# A minibinder against bacterial thioredoxin

The binder covers a patch of bacterial thioredoxin made of a short helix and neighbouring loops, where exposed hydrophobic side chains lie among charged ones. It is a 71-residue minibinder that meets this surface mainly with its second and third helices.

Target sequence: MIIELTKENFDREVLDARIPAMVDFWAAWCGPCRMIMSIIDELSVEYEGRVKIGKLNVDENRDIAIKYEIMSIPTLKFFKEGKVVDEIVGLVSKDVLKKKLEGMIGV

Starting binder: GKLSREEKIEMLKEMKRVYKEYLRKEKDPEQRKAIKRYPRKMRKKGLKNWNNSEAFRQLFRFFMRLLLNPQ

The two are predicted to dock like this:
């Protein structure tokens, strides 16, 4: 459901995606990351087929974290047509996330 | 704990040293371009969090984890 993103599959799963994507940048030592993970797990079911939802461990994929200028975690990056179109830094409610996902889908 | 002004300045100096060492070793043009955008952002965020020791410490630790230990 949630895609585990790595340097090996990031381009294919996110940049080459035909539908929008949301990427959760996290690490095991990050307490708040667990709170947002439960929210994005729910959203991954609700938006299956309409938004690709993935997670990227910054300790294991530092080059990608640097490429997307991650300055803290959790950070969510929103992709459309291979480009970042929005980001949220820190904790956020499920309602705020749904609003951003609906905006990306376009209706 | 709370950070003194001197401690914060030393942390910024160490971040600069680590950044320069990373940039000296990194040969991939795209990766070099990406990391070159960090100093301005780090300075901005450090200044905004100057009076919040926990936020400043977390910024420092995240930056150091990102660049010092490549594994």
């Amino acid at each position: 459901m949630i895609i585990e993103l790595t340097k090996e599959n990031f381009d294919r799963e996110v940049l080459d995606a035909r539908i929008p994507a949301m990427v959760d940048f996290w690490a095991a030592w990050c307490g708040p990351c667990r709170m947002i993970m439960s929210i994005i797990d729910e959203l991954s079911v609700e938006y299956e087929g309409r938004v690709k939802i993935g997670k990227l461990n910054v300790d294991e994929n530092r080059d990608i974290a640097i490429k997307y200028e991650i300055m803290s975690i959790p950070t969510l990056k929103f992709f459309k047509e291979g480009k970042v179109v929005d980001e949220i830094v820190g904790l956020v409610s499920k309602d705020v996330l749904k609003k951003k996902l609906e905006g990306m889908i376009g209706v | 704990g709370k950070l003194s002004r001197e401690e914060k300045i030393e942390m910024l100096k160490e971040m600069k040293r680590v950044y320069k060492e990373y940039l000296r070793k990194e040969k991939d043009p795209e990766q070099r371009k990406a990391i070159k955008r960090y100093p301005r952002k780090m300075r901005k965020k450090g200044l905004k969090n100057w009076n919040n020791s926990e936020a400043f410490r977390q910024l420092f630790r995240f930056f150091m984890r990102l660049l010092l230990n490549p594994q």

All structures and outcomes here are computed, so they are plausible predictions that no experiment has checked. Each mutant is made from, and compared with, the current lead, which at first is the starting binder.

## Arg37→Asn

Is Arg37→Asn a gain-of-affinity substitution? No, predicted affinity is essentially unchanged. On the binder's second helix, Arg37 forms a salt bridge with the target's Glu69. Asparagine hydrogen-bonds to the same carboxylate, suggesting that a neutral polar partner suffices here. The starting binder remains the lead.

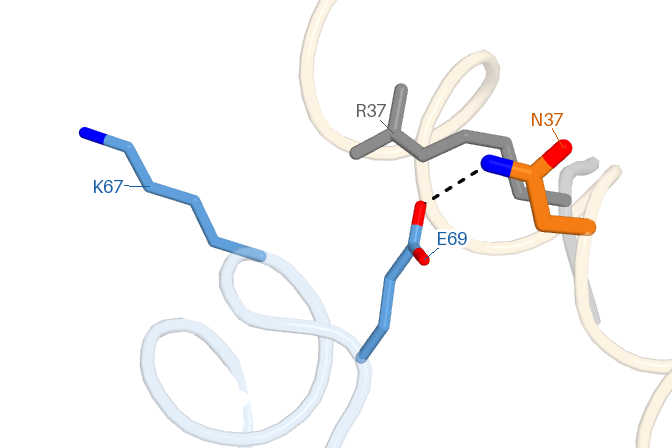
Arg37→Asn near target Lys67 and Glu69, with the old side chain gray, the new one orange and target residues blue. Each close-up shows one of several predicted models, with close polar atoms joined by dashes; the text follows the consensus of the predictions, so the two can differ.

## Arg65→Ile

Is the predicted effect of Arg65→Ile on affinity positive, negative, or null? Strongly negative. Arg65, on the third helix, lies against the target's Trp29 and forms a salt bridge with its Asp59. With isoleucine, the model cannot place the binder reliably. A short, branched hydrocarbon offers the aspartate no partner, which may explain the decline.

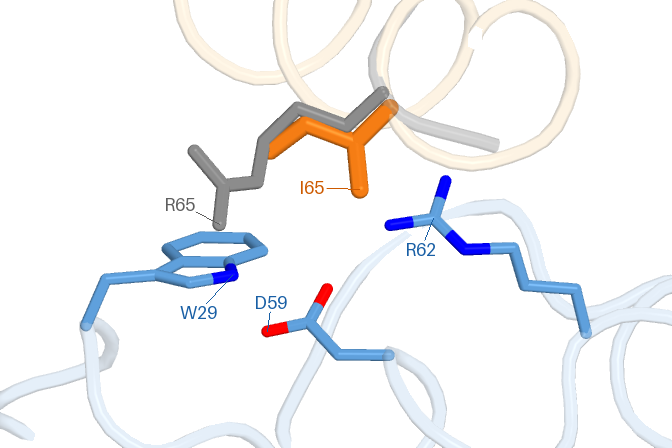
Arg65→Ile with target Trp29, Asp59 and Arg62.

## Gly46→Ser

Is Gly46→Ser favourable or unfavourable for modelled binding? Favourable. Neither residue at this second-helix position makes steady contact with the target, but the binder's adjacent Lys45 now rests on target Met71, while its Asn69 loses some packing with target Arg62. Serine is less flexible than glycine and may steady the helix. This mutant becomes the current lead.

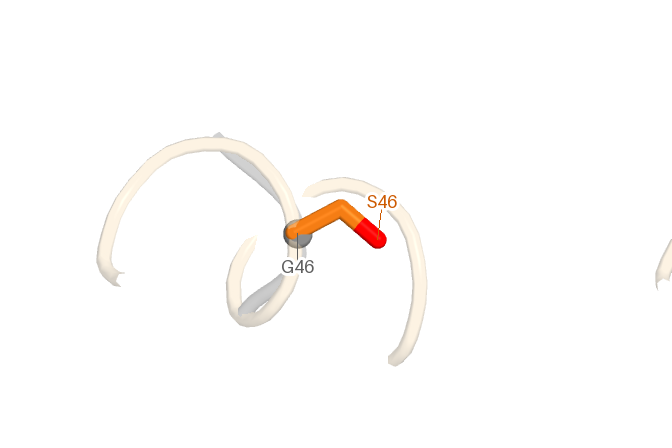
Gly46→Ser, with no target residue close enough to draw.

## Gln31→Met

Does Gln31→Met improve, impair, or maintain predicted binding? It likely maintains it. Gln31, early in the second helix, touches the target's Asp63 and hydrogen-bonds to its backbone. Methionine gives up that bond but touches target Ile66 as well as Asp63, apparently an even trade of polar for hydrophobic contact. The lead keeps glutamine.

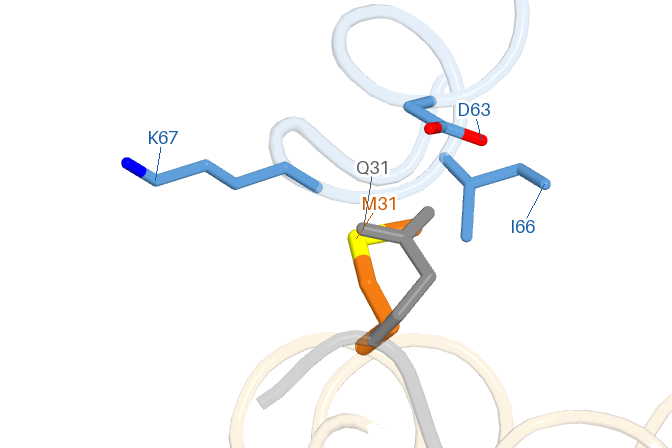
Gln31→Met with target Asp63, Ile66 and Lys67.

## Val18→Leu

If we introduce Val18→Leu, should we expect the binder to improve? No, expect a decline. Neither side chain at this first-helix position steadily touches the target, yet the binder's Leu67 loses its contact with target Ile66. The larger leucine may shift the binder's helices against one another. Valine stays.

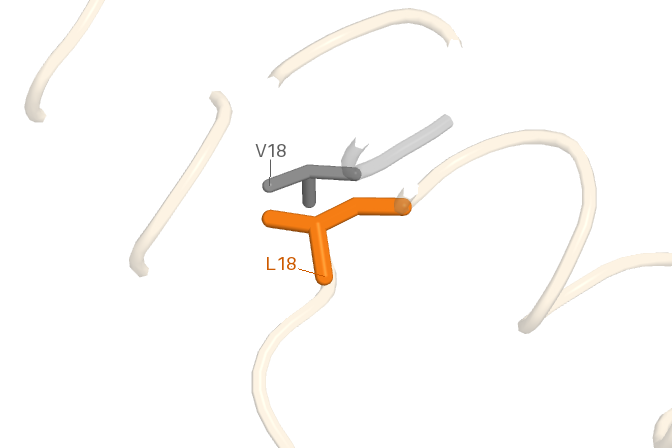
Val18→Leu, with no target residue within drawing range.

## Arg65→Trp

Does Arg65→Trp bring a gain in affinity? No, it reduces predicted affinity. Tryptophan still lies against the target's Trp29 and hydrogen-bonds to its Asp59, but arginine's salt bridge is gone, as is a backbone hydrogen bond to target Arg62. Tryptophan fares less badly than isoleucine did, suggesting that a hydrogen bond partly replaces the charge. Arginine stays.

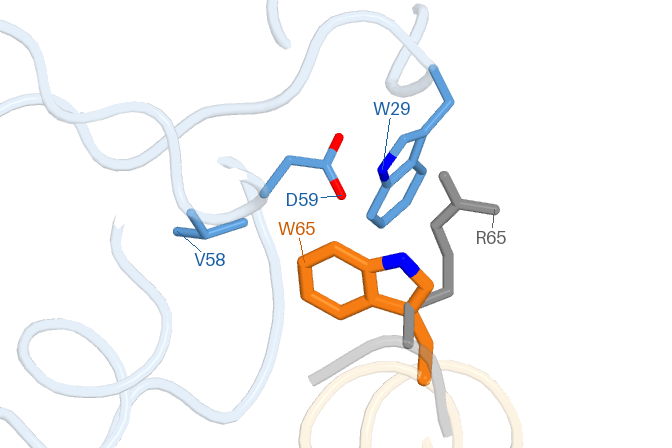
Arg65→Trp with target Trp29, Val58 and Asp59.

## Leu66→Lys

Is the computed effect of Leu66→Lys positive, negative, or null? Negative, by a wide margin. Leu66, on the third helix, nestles against the target's Arg62 and Ile66, and the mutant has no dependable bound arrangement. Lysine would bring a positive charge into a hydrophobic contact beside an arginine, which is probably costly. The lead is unchanged.

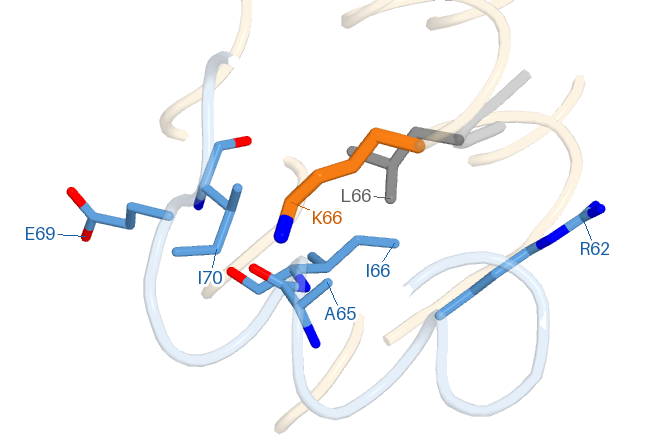
Leu66→Lys overlaid on the earlier design's pose, with target Arg62, Ala65, Ile66, Glu69 and Ile70.

## Lys45→Pro

Is Lys45→Pro expected to be favourable or unfavourable for binding? Very unfavourable. Lys45 lies on the target's Met71, and with proline the model finds no convincing complex. Proline lacks both lysine's reach and the backbone NH that a helix uses for hydrogen bonding, so it may distort the second helix as well. Lysine stays.

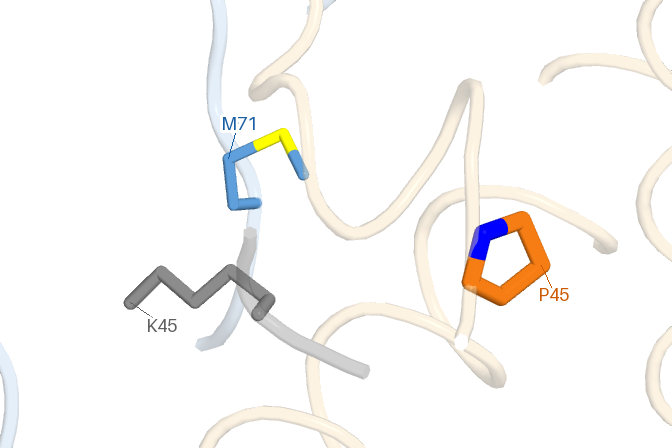
Lys45→Pro overlaid on the earlier design's pose, with target Met71.

## Arg61→Ala

Is Arg61→Ala predicted to improve, impair, or maintain binding? It likely impairs it. Arg61 extends from the third helix to the target's Trp29, which alanine is too short to reach. The binder's Tyr38 also loses a hydrogen bond to the backbone of target Ala65. Covering the tryptophan's ring appears to matter, and the lead keeps arginine.

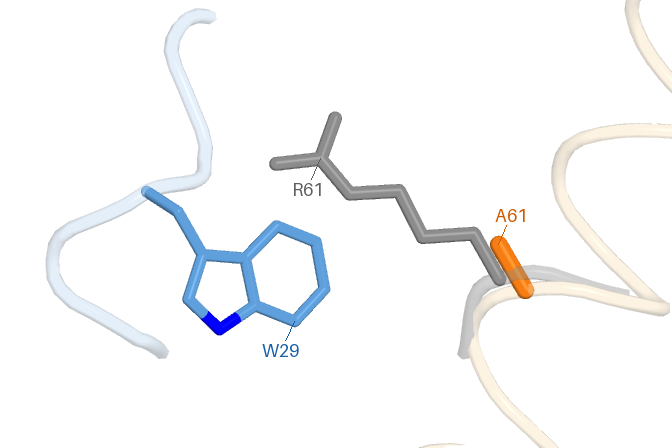
Arg61→Ala with target Trp29.

## Phe62→Leu

With Phe62→Leu, should we expect a better binder? Yes, improvement is predicted. Phe62, on the third helix, touches the target's Trp29, Ile70, Met71, Ser72 and Ile73. Leucine keeps all but Ile73, and the binder's Tyr38 loses its hydrogen bond to target Ala65.

In exchange, binder Gln58 now meets Trp29 and hydrogen-bonds to the backbone of Ile73, while binder Arg65 fits more closely against target Asp59. The smaller hydrophobic side chain may let its neighbours settle onto the surface. This mutant becomes the current lead.

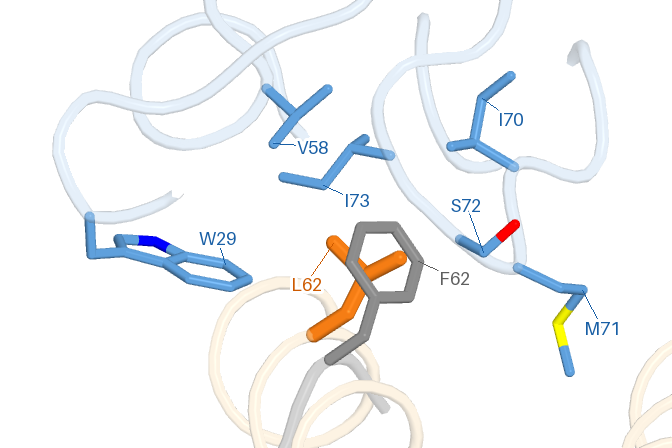
Phe62→Leu with target Trp29, Val58, Ile70, Met71, Ser72 and Ile73.

## Lys41→Phe

Is Lys41→Phe a gain-of-affinity substitution? No, predicted affinity falls sharply. Lys41, on the second helix, forms a salt bridge with the target's Glu69 and lies along its Met71. The mutant's placement is uncertain. A bulky nonpolar ring may crowd the glutamate while offering it no hydrogen bond. Lysine stays.

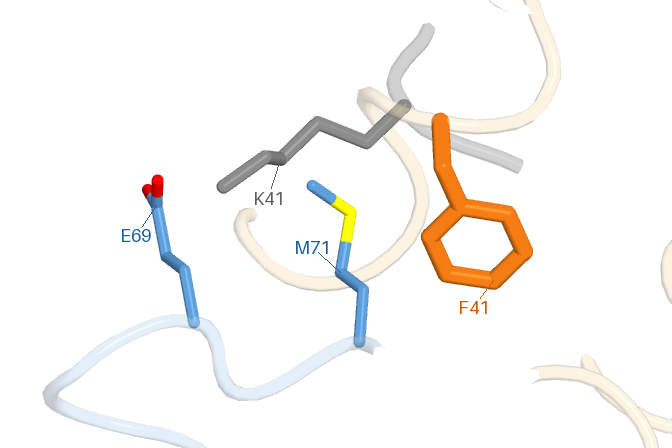
Lys41→Phe with target Glu69 and Met71.

## Leu66→Gly

Is the modelled effect of Leu66→Gly positive, negative, or null? Heavily negative. In the current lead, Leu66 touches the target's Arg62, Ala65 and Ile66, whereas the mutant settles into no reliable complex. Glycine removes the side chain and may loosen the helix. Together with the lysine result, this suggests a need for hydrophobic bulk, and leucine stays.

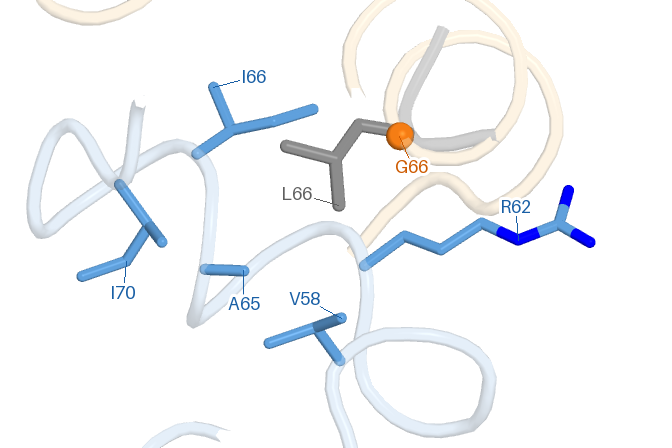
Leu66→Gly overlaid on the earlier design's pose, with target Val58, Arg62, Ala65, Ile66 and Ile70.

## Gln31→Met/Leu59→Met

Is Gln31→Met/Leu59→Met favourable or unfavourable for predicted binding? Favourable. Met31 again trades the hydrogen bond to the target's Asp63 for contact with its Ile66. On the third helix, Met59 only grazes target Met71, as leucine did.

Elsewhere, binder Lys45 gains a hydrogen bond to target Ser72, and binder Gln58 gains contact with target Ile73. The binder's Glu26 no longer sits near the like-charged Asp63, although its Ala34 leaves Ile66. Gln31→Met was neutral in an earlier lead and Leu59→Met is untested alone, so neither can take the credit. Both enter the current lead.

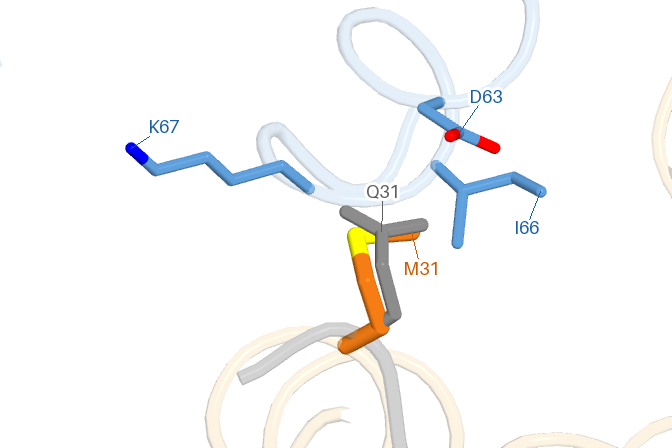
The Gln31→Met substitution of this pair, with target Asp63, Ile66 and Lys67.

## Tyr22→Arg/Asn69→His

Does Tyr22→Arg/Asn69→His improve, impair, or maintain computed binding? It likely maintains it. On the first helix, Tyr22's contact with the target's Ile66 gives way to a salt bridge from arginine to target Asp63. In the binder's tail, Asn69 makes a backbone hydrogen bond to target Arg62, which histidine merely brushes. Binder Arg65 gains such a bond to Arg62, so gains and losses may balance. Neither substitution is kept.

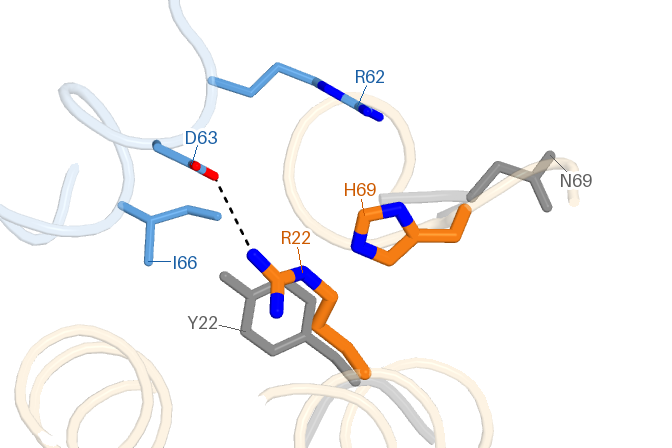
Tyr22→Arg/Asn69→His with target Arg62, Asp63 and Ile66.

## Pro70→Ala

If we introduce Pro70→Ala, should the binder improve? No, expect no meaningful change. Proline and alanine both just skim the target's Arg62 from the binder's tail, so proline's rigidity seems to contribute little there. The lead is unchanged.

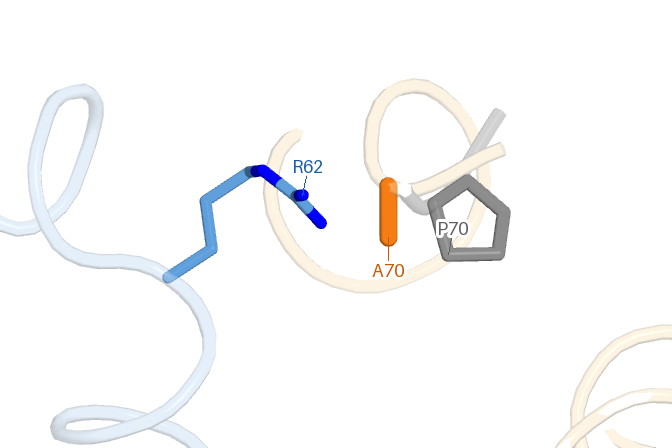
Pro70→Ala with target Arg62.

## Tyr22→Arg

Is Tyr22→Arg alone a gain-of-affinity substitution? No, predicted affinity holds level. Arginine again swaps contact with the target's Ile66 for a salt bridge with its Asp63. Binder Ala34 regains Ile66, perhaps compensating, while binder Met31 and Lys45 pick up target Lys67 and Met71, respectively. These added contacts bring no net benefit, and tyrosine stays.

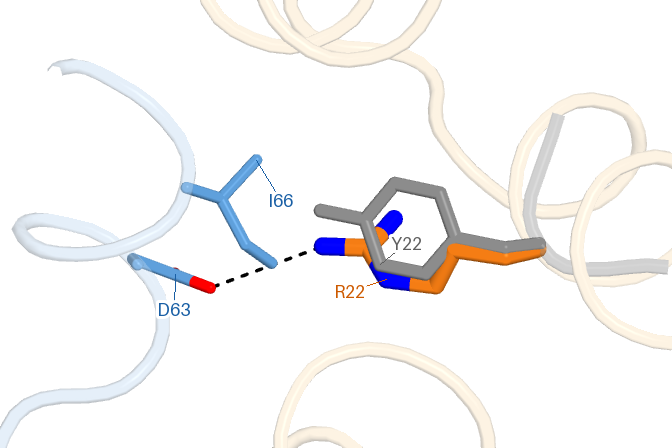
Tyr22→Arg with target Asp63 and Ile66.

## Lys2→Pro

Is the predicted effect of Lys2→Pro positive, negative, or null? Null. Neither residue has a steady contact with the target. Unlike position 45, this one lies in a loop at the start of the binder, where proline has no helix to interrupt. The lead keeps lysine.

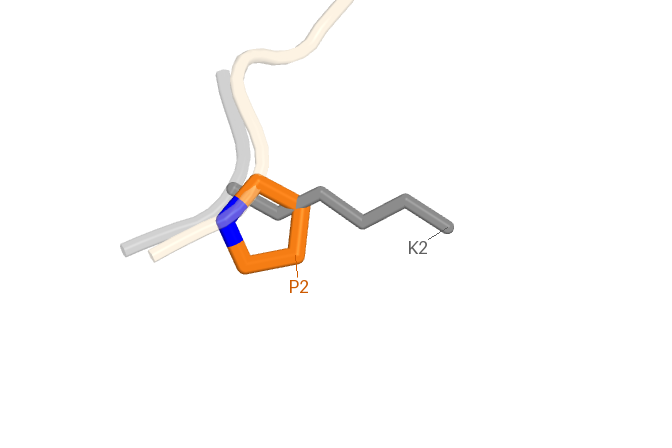
Lys2→Pro, with no target residue near enough to show.

## Asn69→His

Is Asn69→His alone expected to be favourable or unfavourable? Neither; it looks neutral. The backbone hydrogen bond to the target's Arg62 is lost, and histidine leans against that arginine instead. Either interaction seems adequate in the binder's tail, and asparagine stays.

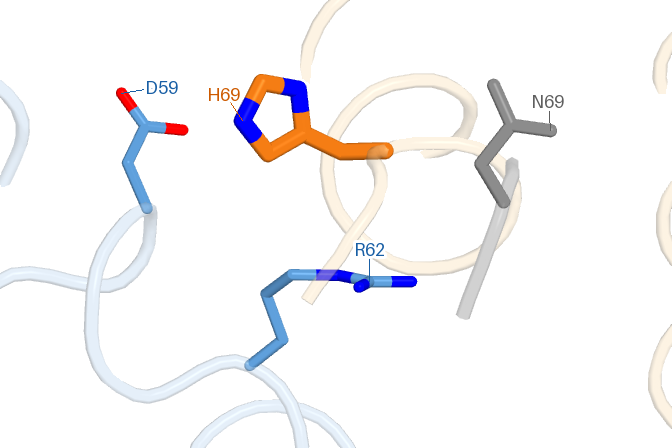
Asn69→His with target Asp59 and Arg62, the old binder overlaid on the new pose.

## Lys41→Ser

Does Lys41→Ser improve, impair, or maintain predicted binding? It likely maintains it. Serine replaces the salt bridge to the target's Glu69 with a hydrogen bond and no longer reaches Met71. Binder Lys45 takes up contact with Met71, and binder Arg37 hydrogen-bonds to the backbone of target Lys67. The charge therefore looks dispensable, and phenylalanine's trouble was more likely its nonpolar bulk. The lead keeps lysine.

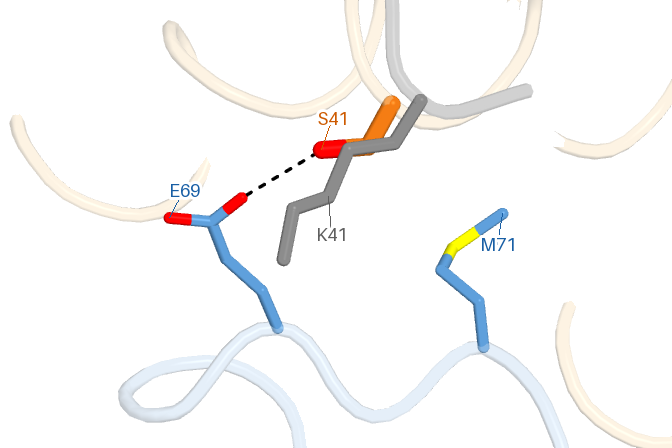
Lys41→Ser with target Glu69 and Met71.

## The resulting binder

The best design carries Gln31→Met/Gly46→Ser/Leu59→Met/Phe62→Leu. It is predicted to bind far better than the starting binder, and its interface is modelled with confidence.

Final binder: GKLSREEKIEMLKEMKRVYKEYLRKEKDPEMRKAIKRYPRKMRKKSLKNWNNSEAFRQMFRLFMRLLLNPQ

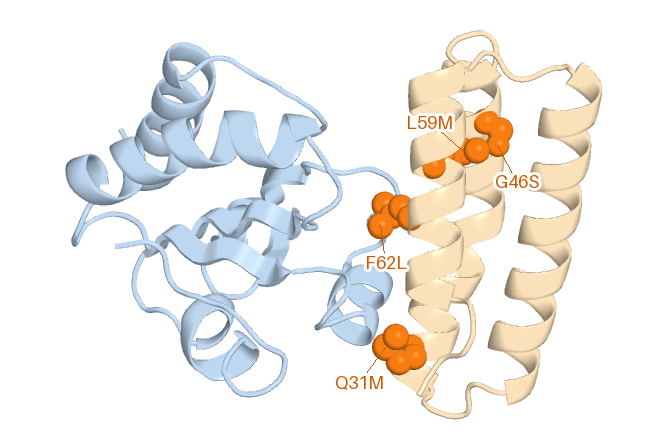
The whole final complex, with the target pale blue, the binder pale orange and side chains that differ from the start as orange spheres.

## What this surface wants

The predictions favour a hydrophobic centre on the binder's third helix. Leu66 covers the target's Val58, Arg62, Ala65 and Ile66, while Leu62 meets its Trp29, Ile70, Met71 and Ser72 and does better than phenylalanine. Binder Tyr38 adds cover over Ile66 and Met71, though it is never varied.

Around this centre, the predictions favour long polar side chains. Binder Arg61 and Arg65 lie against the target's Trp29, Arg65 also pairs with Asp59, and Gln58 reaches the backbone of Ile73. Opposite target Glu69, a neutral hydrogen-bond donor at either binder position 37 or 41 serves about as well as a positive charge. Binder positions 2, 22, 69 and 70 tolerate the substitutions tried.

The predictions disfavour lysine or glycine at binder position 66, replacing Arg65 with a hydrophobic residue, trimming Arg61 to alanine, phenylalanine at 41 and proline at 45. Positions that do not touch the target count too: the model prefers serine to glycine at 46, and valine to leucine at 18.